Designing a nanobody against Rhodobacter capsulatus HypD

The target was the hydrogenase maturation factor HypD: MKFASEFRDPALAKGLLAEIARLADQIGATAEKPVHIMEICGGHTHSIFRYGLDKLIHPGIEFIHGPGCPVCVLPRARVDECIEIAGRPEVIFCTFGDAMRVPGSKLSLMQAKAAGADIRMVYSPLDALELARRNPGREVVFFGLGFETTTPSTALAIQQAAREGLANFSVFCNHITVPEPIRALLDDPYMRLDGFIGPGHVSMVIGIHPYDFIAEDYGKPLVVAGFEPTDLLQSVLMVLRQISQGRAAIENQYARVVPEHGNRVSLAAIADVYERRPSFEWRGLGEIDASGLRIRAAYRAHDAEEKFGVGYAGQRAAVEEAEGCACGAVMTGRMKPVACAQFGKGCTPEMPLGALMVSSEGACAAYWQYGGARAAE

The starting binder was a 121-residue nanobody: QVQLQESGGGLVQPGGSLRLSCAASGFTFSSYGMSWVRQAPGEGREWVSSISYRGSKTYYADSVKGRFTIARDNVKNTLYLLMDSLKSDDTAVYYCAKDMYSTWEGPFDYWGQGTQVTVSS

The two are predicted to dock like this:
Amino acid sequence: MKFASEFRDPALAKGLLAEIARLADQIGATAEKPVHIMEICGGHTHSIFRYGLDKLIHPGIEFIHGPGCPVCVLPRARVDECIEIAGRPEVIFCTFGDAMRVPGSKLSLMQAKAAGADIRMVYSPLDALELARRNPGREVVFFGLGFETTTPSTALAIQQAAREGLANFSVFCNHITVPEPIRALLDDPYMRLDGFIGPGHVSMVIGIHPYDFIAEDYGKPLVVAGFEPTDLLQSVLMVLRQISQGRAAIENQYARVVPEHGNRVSLAAIADVYERRPSFEWRGLGEIDASGLRIRAAYRAHDAEEKFGVGYAGQRAAVEEAEGCACGAVMTGRMKPVACAQFGKGCTPEMPLGALMVSSEGACAAYWQYGGARAAE
Amino acid sequence: QVQLQESGGGLVQPGGSLRLSCAASGFTFSSYGMSWVRQAPGEGREWVSSISYRGSKTYYADSVKGRFTIARDNVKNTLYLLMDSLKSDDTAVYYCAKDMYSTWEGPFDYWGQGTQVTVSS
């Protein structure tokens, strides 16, 4: 699974690896002084580990796993707020399945379900909307989790509920944006990032130009990439070419899928339904200005924070990460998962301490599945 | 609270000039793209011009290229539209609009109240 012979086009993959090695040598990249490339999206993190690209690539190239996994950055306090809402007897709480195992302060949503809360796994916000239609005596709440890939479908569900006058549908909004955490990471004096693999799916919605500040203000190249191994290898090569040429630009390797200007209909729905929060908490990263979305006053009847007086509409307490959990250090590239004292002991996919062990796109889960358990041997 | 307040509209003869301003507050002005959009009586909204967050990229509708200049002052948090060689077809309410991102093409998450520009002989 991790070797070039497992690729769809192994000759192309070998050629790309050879050219990457040539450019890395030309730049002077070594294992002691590597070029740091952040893959922003958790889908790229997953693909890198699944195909062993981190082991196949030149040792002077180091991948840094970015914050583009919405489950991975979900704060414990937000899980606690979900459980508070779901514990109400009138509520049917709808969530994507991968959020159910994220640890809160005492319980996950999965544990709350086992204890009797009416929590249902759904595959889209439209499933939750249909539940509200069929259950007029219940309050149906959808957990709005994700970046701009998922934000439009939640917006459309809110708009539809408003058009129908469907008073028993609301959203607990935890939608977030990609550019703001990247700016926060680039402003961190301890982060040393030389280039970026930009998200593929988010960029289908927002296009490539929201990343322009990365090149213009910070002088760092970014390449929007597809998810196949050759897409990722070509994107790394494009980053290295920019570095070797002393330039920084936003390039689109995934132009077959990602339109330069994004999806205007989806973006219009986002702008109609949401506004930016002044500040928003990210698990492992702290408070980031303008990085979270909240439902506009025009749609307040469908805002679960307002309806139930929780979260940013209620009284929030600070919630510390679990003792011994190193998610912040792993997320920022300061520690590999296998170096965490809890990895494979107190933190497993079955009993996760931190959010990075929950989603297959999380760095700890990827290490566990594709290399971490064997590496720990 | 985000606020956008346009000024500088008025009555002008064809071939004349006007300078529109938009004072911005309640957000980090220098992080977002800005645009001018106009609406003539009985018409839909028409995009006029956009400028990127730094001011390094500017874009114009074909109907205004060469006559209008968009600019921004990120110290004063102000957007400008310099309009030259005005025609009767330029008669409209002109709106300042904030891009949701650092780009130039929308969507716009906030709008001003508008300023009237009337071009008549």

The site was largely helical, offering nonpolar surface at I206, P210, F213, L267 and I270, an acidic cluster at D212, E216 and D217, and arginines including R183, R264 and R276. Numbering is sequential along each chain, without an antibody scheme, and here every residue numbered above 121 is the target's and all others are the binder's. All structures and binding changes were computational predictions, not measurements.

1. The first variant combined S31D in CDR1 with M100F in CDR3. S31 had no stable contact, while M100 lay against target I270 and hydrogen-bonded to R276 through its backbone. Predicted affinity was similar to that of the starting design, which was retained. D31 formed a salt bridge with R183, and the larger F100 added packing against R276 and L293, but these extra contacts brought no evident benefit.

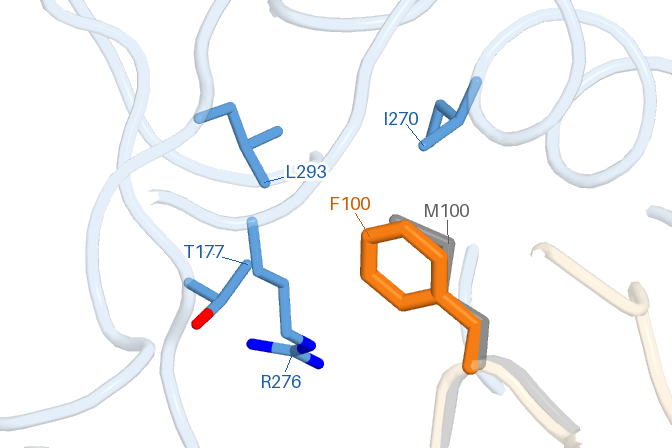
M100F beside target I270, R276 and L293, with the old side chain gray, the new one orange and target residues blue. Each close-up shows one of several predicted models, with close polar atoms joined by dashes; the text counts only contacts that most of the models share.

2. Y32W, Y53A and Y101L replaced one tyrosine in each CDR. Y32 had touched R276; Y53 had contacted F213 and hydrogen-bonded to E216 and D217; Y101 had nestled against P179, I206 and P210 while hydrogen-bonding to E148. Computed affinity came out far behind the start, and the edits were dropped. The binder could not be placed reliably. Losing the rings and hydroxyls at 53 and 101 was a plausible cause, although no edit was isolated.

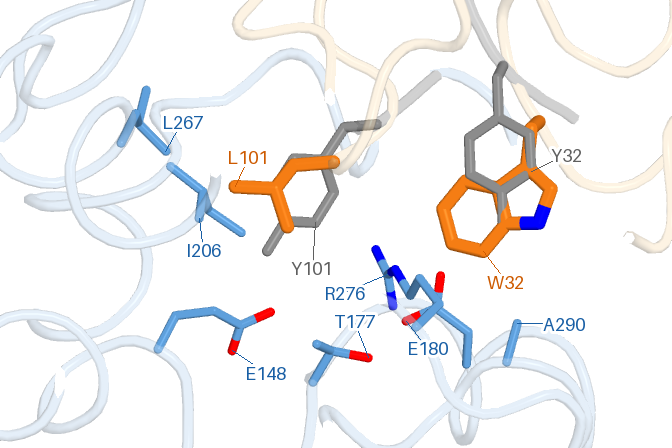
Y101L and Y32W, with target residues including E148, I206 and R276.

3. T28K and S31D altered two CDR1 residues without lasting contacts, and T103I altered a CDR3 residue resting on H209 and P210. Modelled binding remained essentially unchanged, so the start was kept. D31 paired with R183 and I103 touched I206 and P210, but the backbones of E105 and G106 lost their hydrogen bonds to R264. Gains and losses may have cancelled.

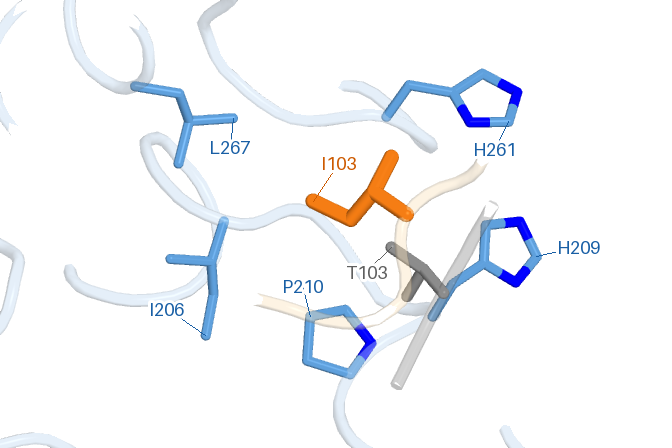
T103I among target I206, H209 and P210.

4. T28K and S31D were next combined with S102Q, replacing a CDR3 serine that hydrogen-bonded to the backbone of P210. The edits left the predicted hold on HypD slightly tighter, and this became the best design so far. Q102 lay against F213, D31 paired with R183, and K28 found no steady partner. The charge pair or the new packing may have helped, but their effects could not be separated.

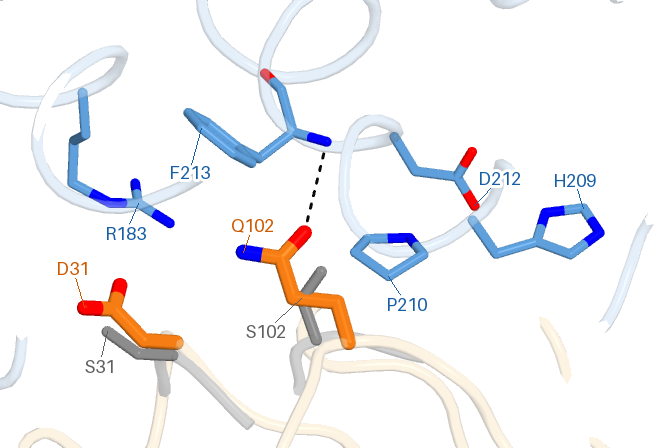
S102Q and S31D, with target residues including R183, P210 and F213.

5. M100F, Q102S and W104R were made on this new background, where M100 touched I270 and A271, Q102 touched F213, and W104 in CDR3 lay against H209 and H261. Incorporating them was predicted to reduce affinity slightly, and they were not kept. F100 added packing on R276 and L293, but S102 only grazed H209, R104 had no stable contact, and G106 lost its bond to R264. Arginine may have suited the two histidines less well than a broad aromatic ring.

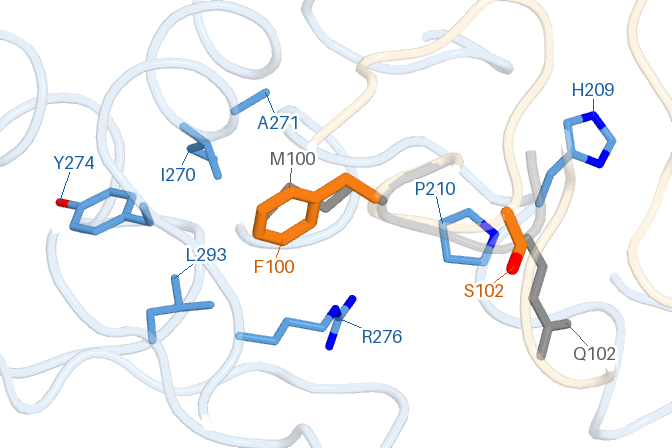
M100F and Q102S, with target residues including H209, I270, R276 and L293.

6. M100F and Q102S were then joined by T103P, at the threonine contacting H209 and P210. Binding was expected to be on par with the best design so far, which stayed in place. S102 took over those two contacts, P103 merely brushed H261, and F100 again reached L293. Both backbone bonds to R264 disappeared, perhaps because proline constrained the loop, while new CDR2 contacts may have compensated.

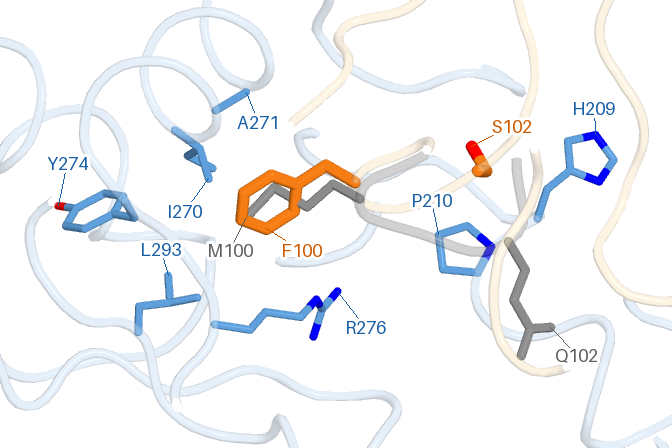
M100F and Q102S near target H209, P210, I270 and L293.

7. T103L, E105T and P107M changed three CDR3 residues: T103 on H209 and P210, E105 with its backbone bond to R264, and P107 on L267 and A271. Predicted affinity was far lower than for the best design so far, and the variant was discarded. L103 kept only H209, T105 preserved the backbone bond, and M107 exchanged A271 for A268. Packing of Y101 on E148 and Q102 on F213 was also lost. Replacing a rigid proline while adding bulk may have distorted the loop.

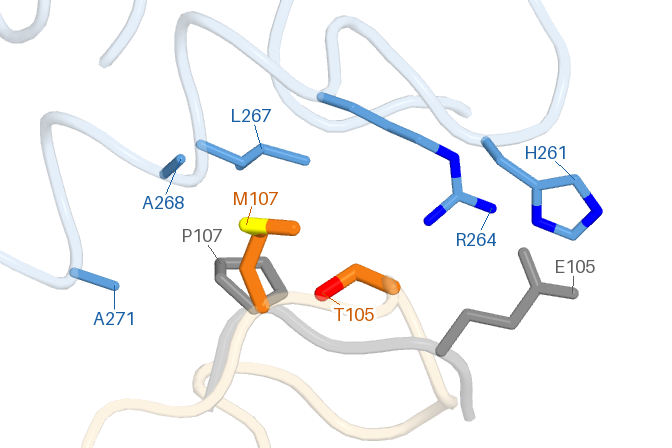
P107M and E105T beside target H261, R264, L267, A268 and A271.

8. Y59W, at a CDR2 position with no persistent contact, accompanied M100F and Q102S, at the residues touching I270 and A271, and F213, respectively. Computed affinity came out slightly ahead, making this the best design so far. F100 packed against I270, R276 and L293, whereas neither W59 nor S102 engaged the target, and the D31–R183 and K57–D212 salt bridges were lost. Broader aromatic packing may have contributed, although earlier variants carrying F100 had shown no gain.

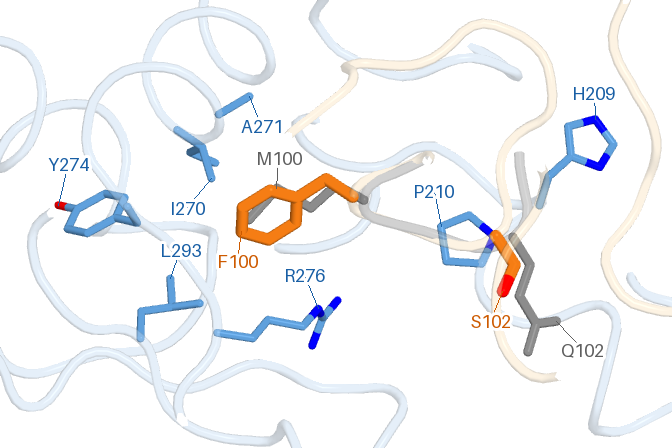
M100F and Q102S, with target residues including P210, I270, R276 and L293.

9. W59Y reverted the non-contacting tryptophan, while W104E and E105Y replaced two residues lying against H261. E105 had also hydrogen-bonded to H261 and, through its backbone, to R264. Modelled binding stayed about level, and variant 8 was retained. E104 sat near the like-charged D212, and Y105 made no lasting contact. The salt bridges of D31 and K57 returned, possibly offsetting these apparent costs.

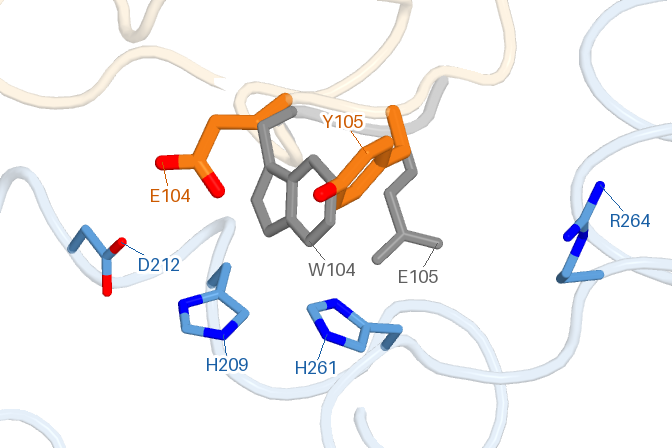
E105Y and W104E near target H209, D212, H261 and R264.

10. W59Y was paired with G106S, at the CDR3 glycine whose backbone bonded to R264. The pair left the predicted hold looser than in the best design so far and was rejected. Y59 made no steady contact, S106 scarcely reached R264, and E105 lost its hydrogen bonds to H261 and R264. Glycine may have allowed a backbone shape less accessible to serine.

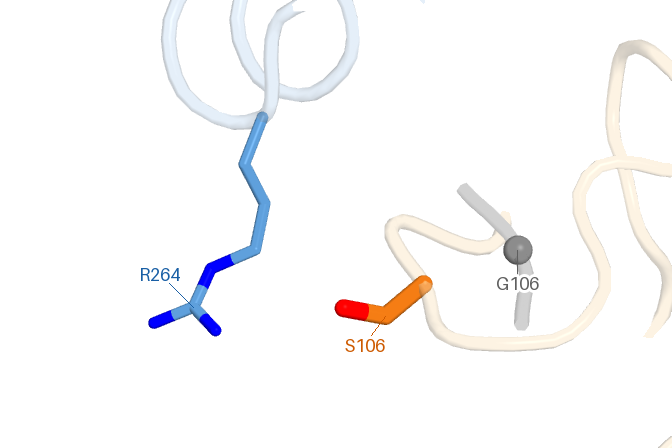
G106S beside target R264.

11. W59Y was combined with S102G; neither old residue had a stable contact in variant 8. Incorporating these edits was predicted to reduce affinity, so they were set aside. G102 only skimmed H209, and E105 and G106 both lost their backbone bonds to R264. Extra flexibility at 102 may have unsettled the loop further along.

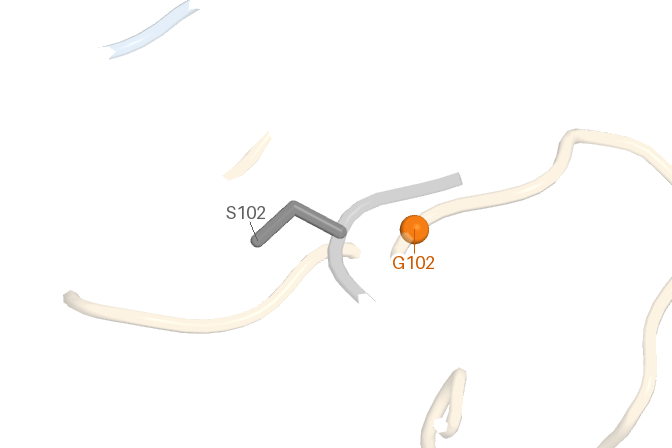
S102G, with no target residue close enough to be drawn.

12. W59Y was tried with E105L, replacing the glutamate that packed against and hydrogen-bonded to H261. Binding was expected to be weaker than for the best design so far, which was kept. L105 preserved the packing and the backbone bond to R264, but its side chain could not hydrogen-bond. That loss may have mattered, as may the lost packing of Y101, T103 and W104 on P179, P210 and H261, respectively.

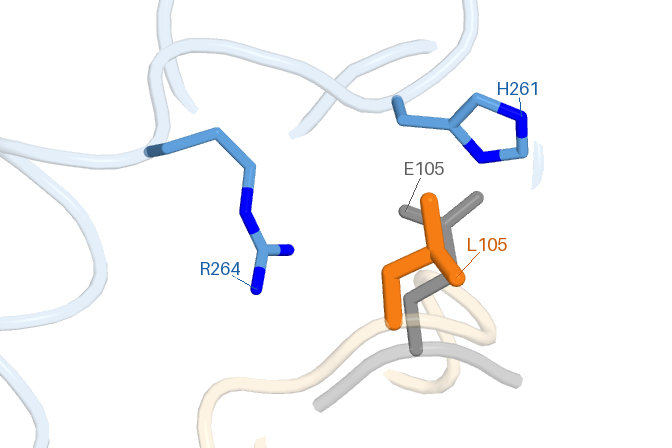
E105L beside target H261 and R264.

13. W59Y and E105M replaced the same tryptophan and the same H261-bound glutamate. Predicted affinity was lower than for variant 8, and the edits were not carried forward. M105 made only marginal contact with R264. This again suggested value in a polar partner for H261, though variant 9 had absorbed its loss, and a contribution from W59Y could not be excluded.

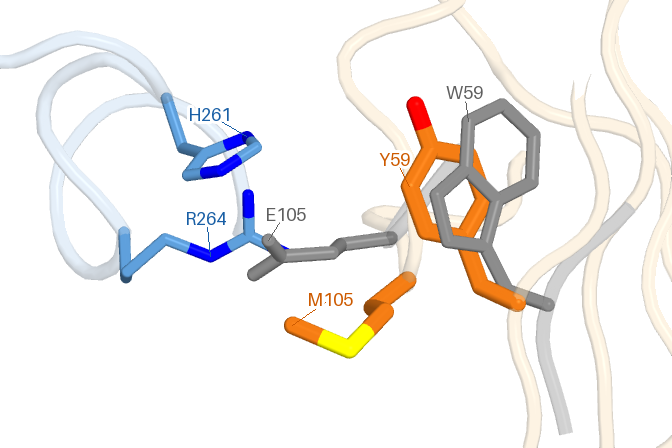
E105M and W59Y, with target H261 and R264.

14. S35G in CDR1, S52N and W59Y in CDR2, and V75A and D89E in the framework all altered residues without stable target contacts. Computed affinity came out ahead of variant 8, and the edits were adopted. N52 lightly touched E216, while the other four remained unengaged. K57 regained its salt bridge with D212, and W104 lost its packing on H261. These contacts did not explain the gain; an indirect effect on loop positioning was possible.

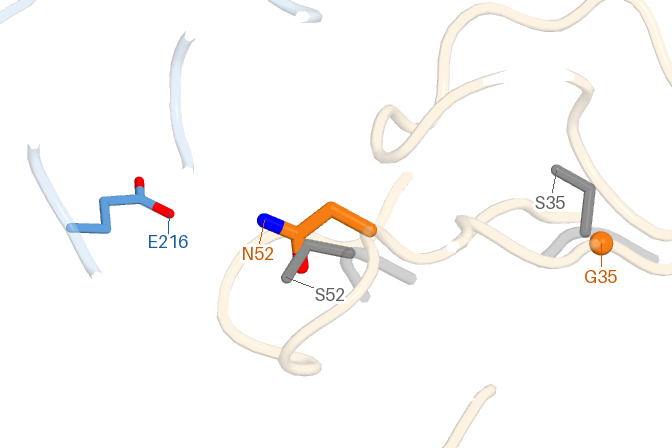
S52N and S35G, with target E216.

Variant 14 was the best design overall and was predicted to bind far better than the start. It carried T28K, S31D, S35G, S52N, V75A, D89E and M100F, giving this sequence: QVQLQESGGGLVQPGGSLRLSCAASGFKFSDYGMGWVRQAPGEGREWVSSINYRGSKTYYADSVKGRFTIARDNAKNTLYLLMDSLKSEDTAVYYCAKDFYSTWEGPFDYWGQGTQVTVSS

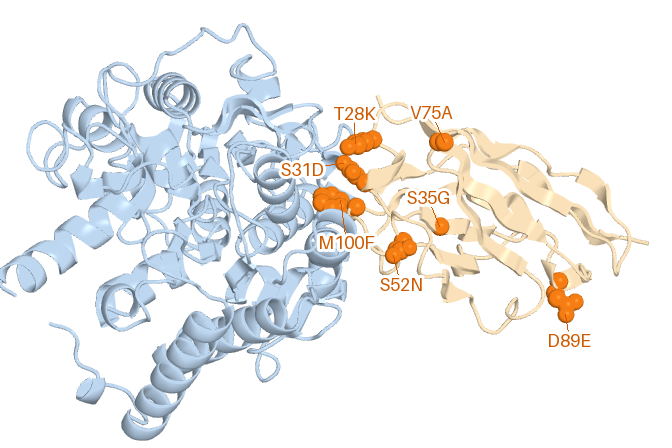
The whole final complex, with the target pale blue, the binder pale orange and side chains that differ from the start as orange spheres.

Taken together, the predictions favored an interface carried by CDR3: a large nonpolar residue at 100 against target I270, tyrosine at 101 spanning E148 and the surface around I206 and P210, and proline at 107 against L267 and A271. The best designs also kept T103 and W104 beside the target histidines, E105 as a polar partner for H261, and G106 for the backbone bond to R264. In CDR2, Y53, R54 and K57 met the acidic cluster with a hydroxyl and positive charges, while an acid at 31 could pair with R183.

The predictions disfavored replacing the tyrosines at 32, 53 and 101 together, or remodelling 103, 105 and 107 at once. Glycine at 102, leucine or methionine at 105 and serine at 106 also fared worse, each alongside W59Y. Because edits always came in groups, these preferences were inferences, and additional contacts alone did not assure better predicted binding.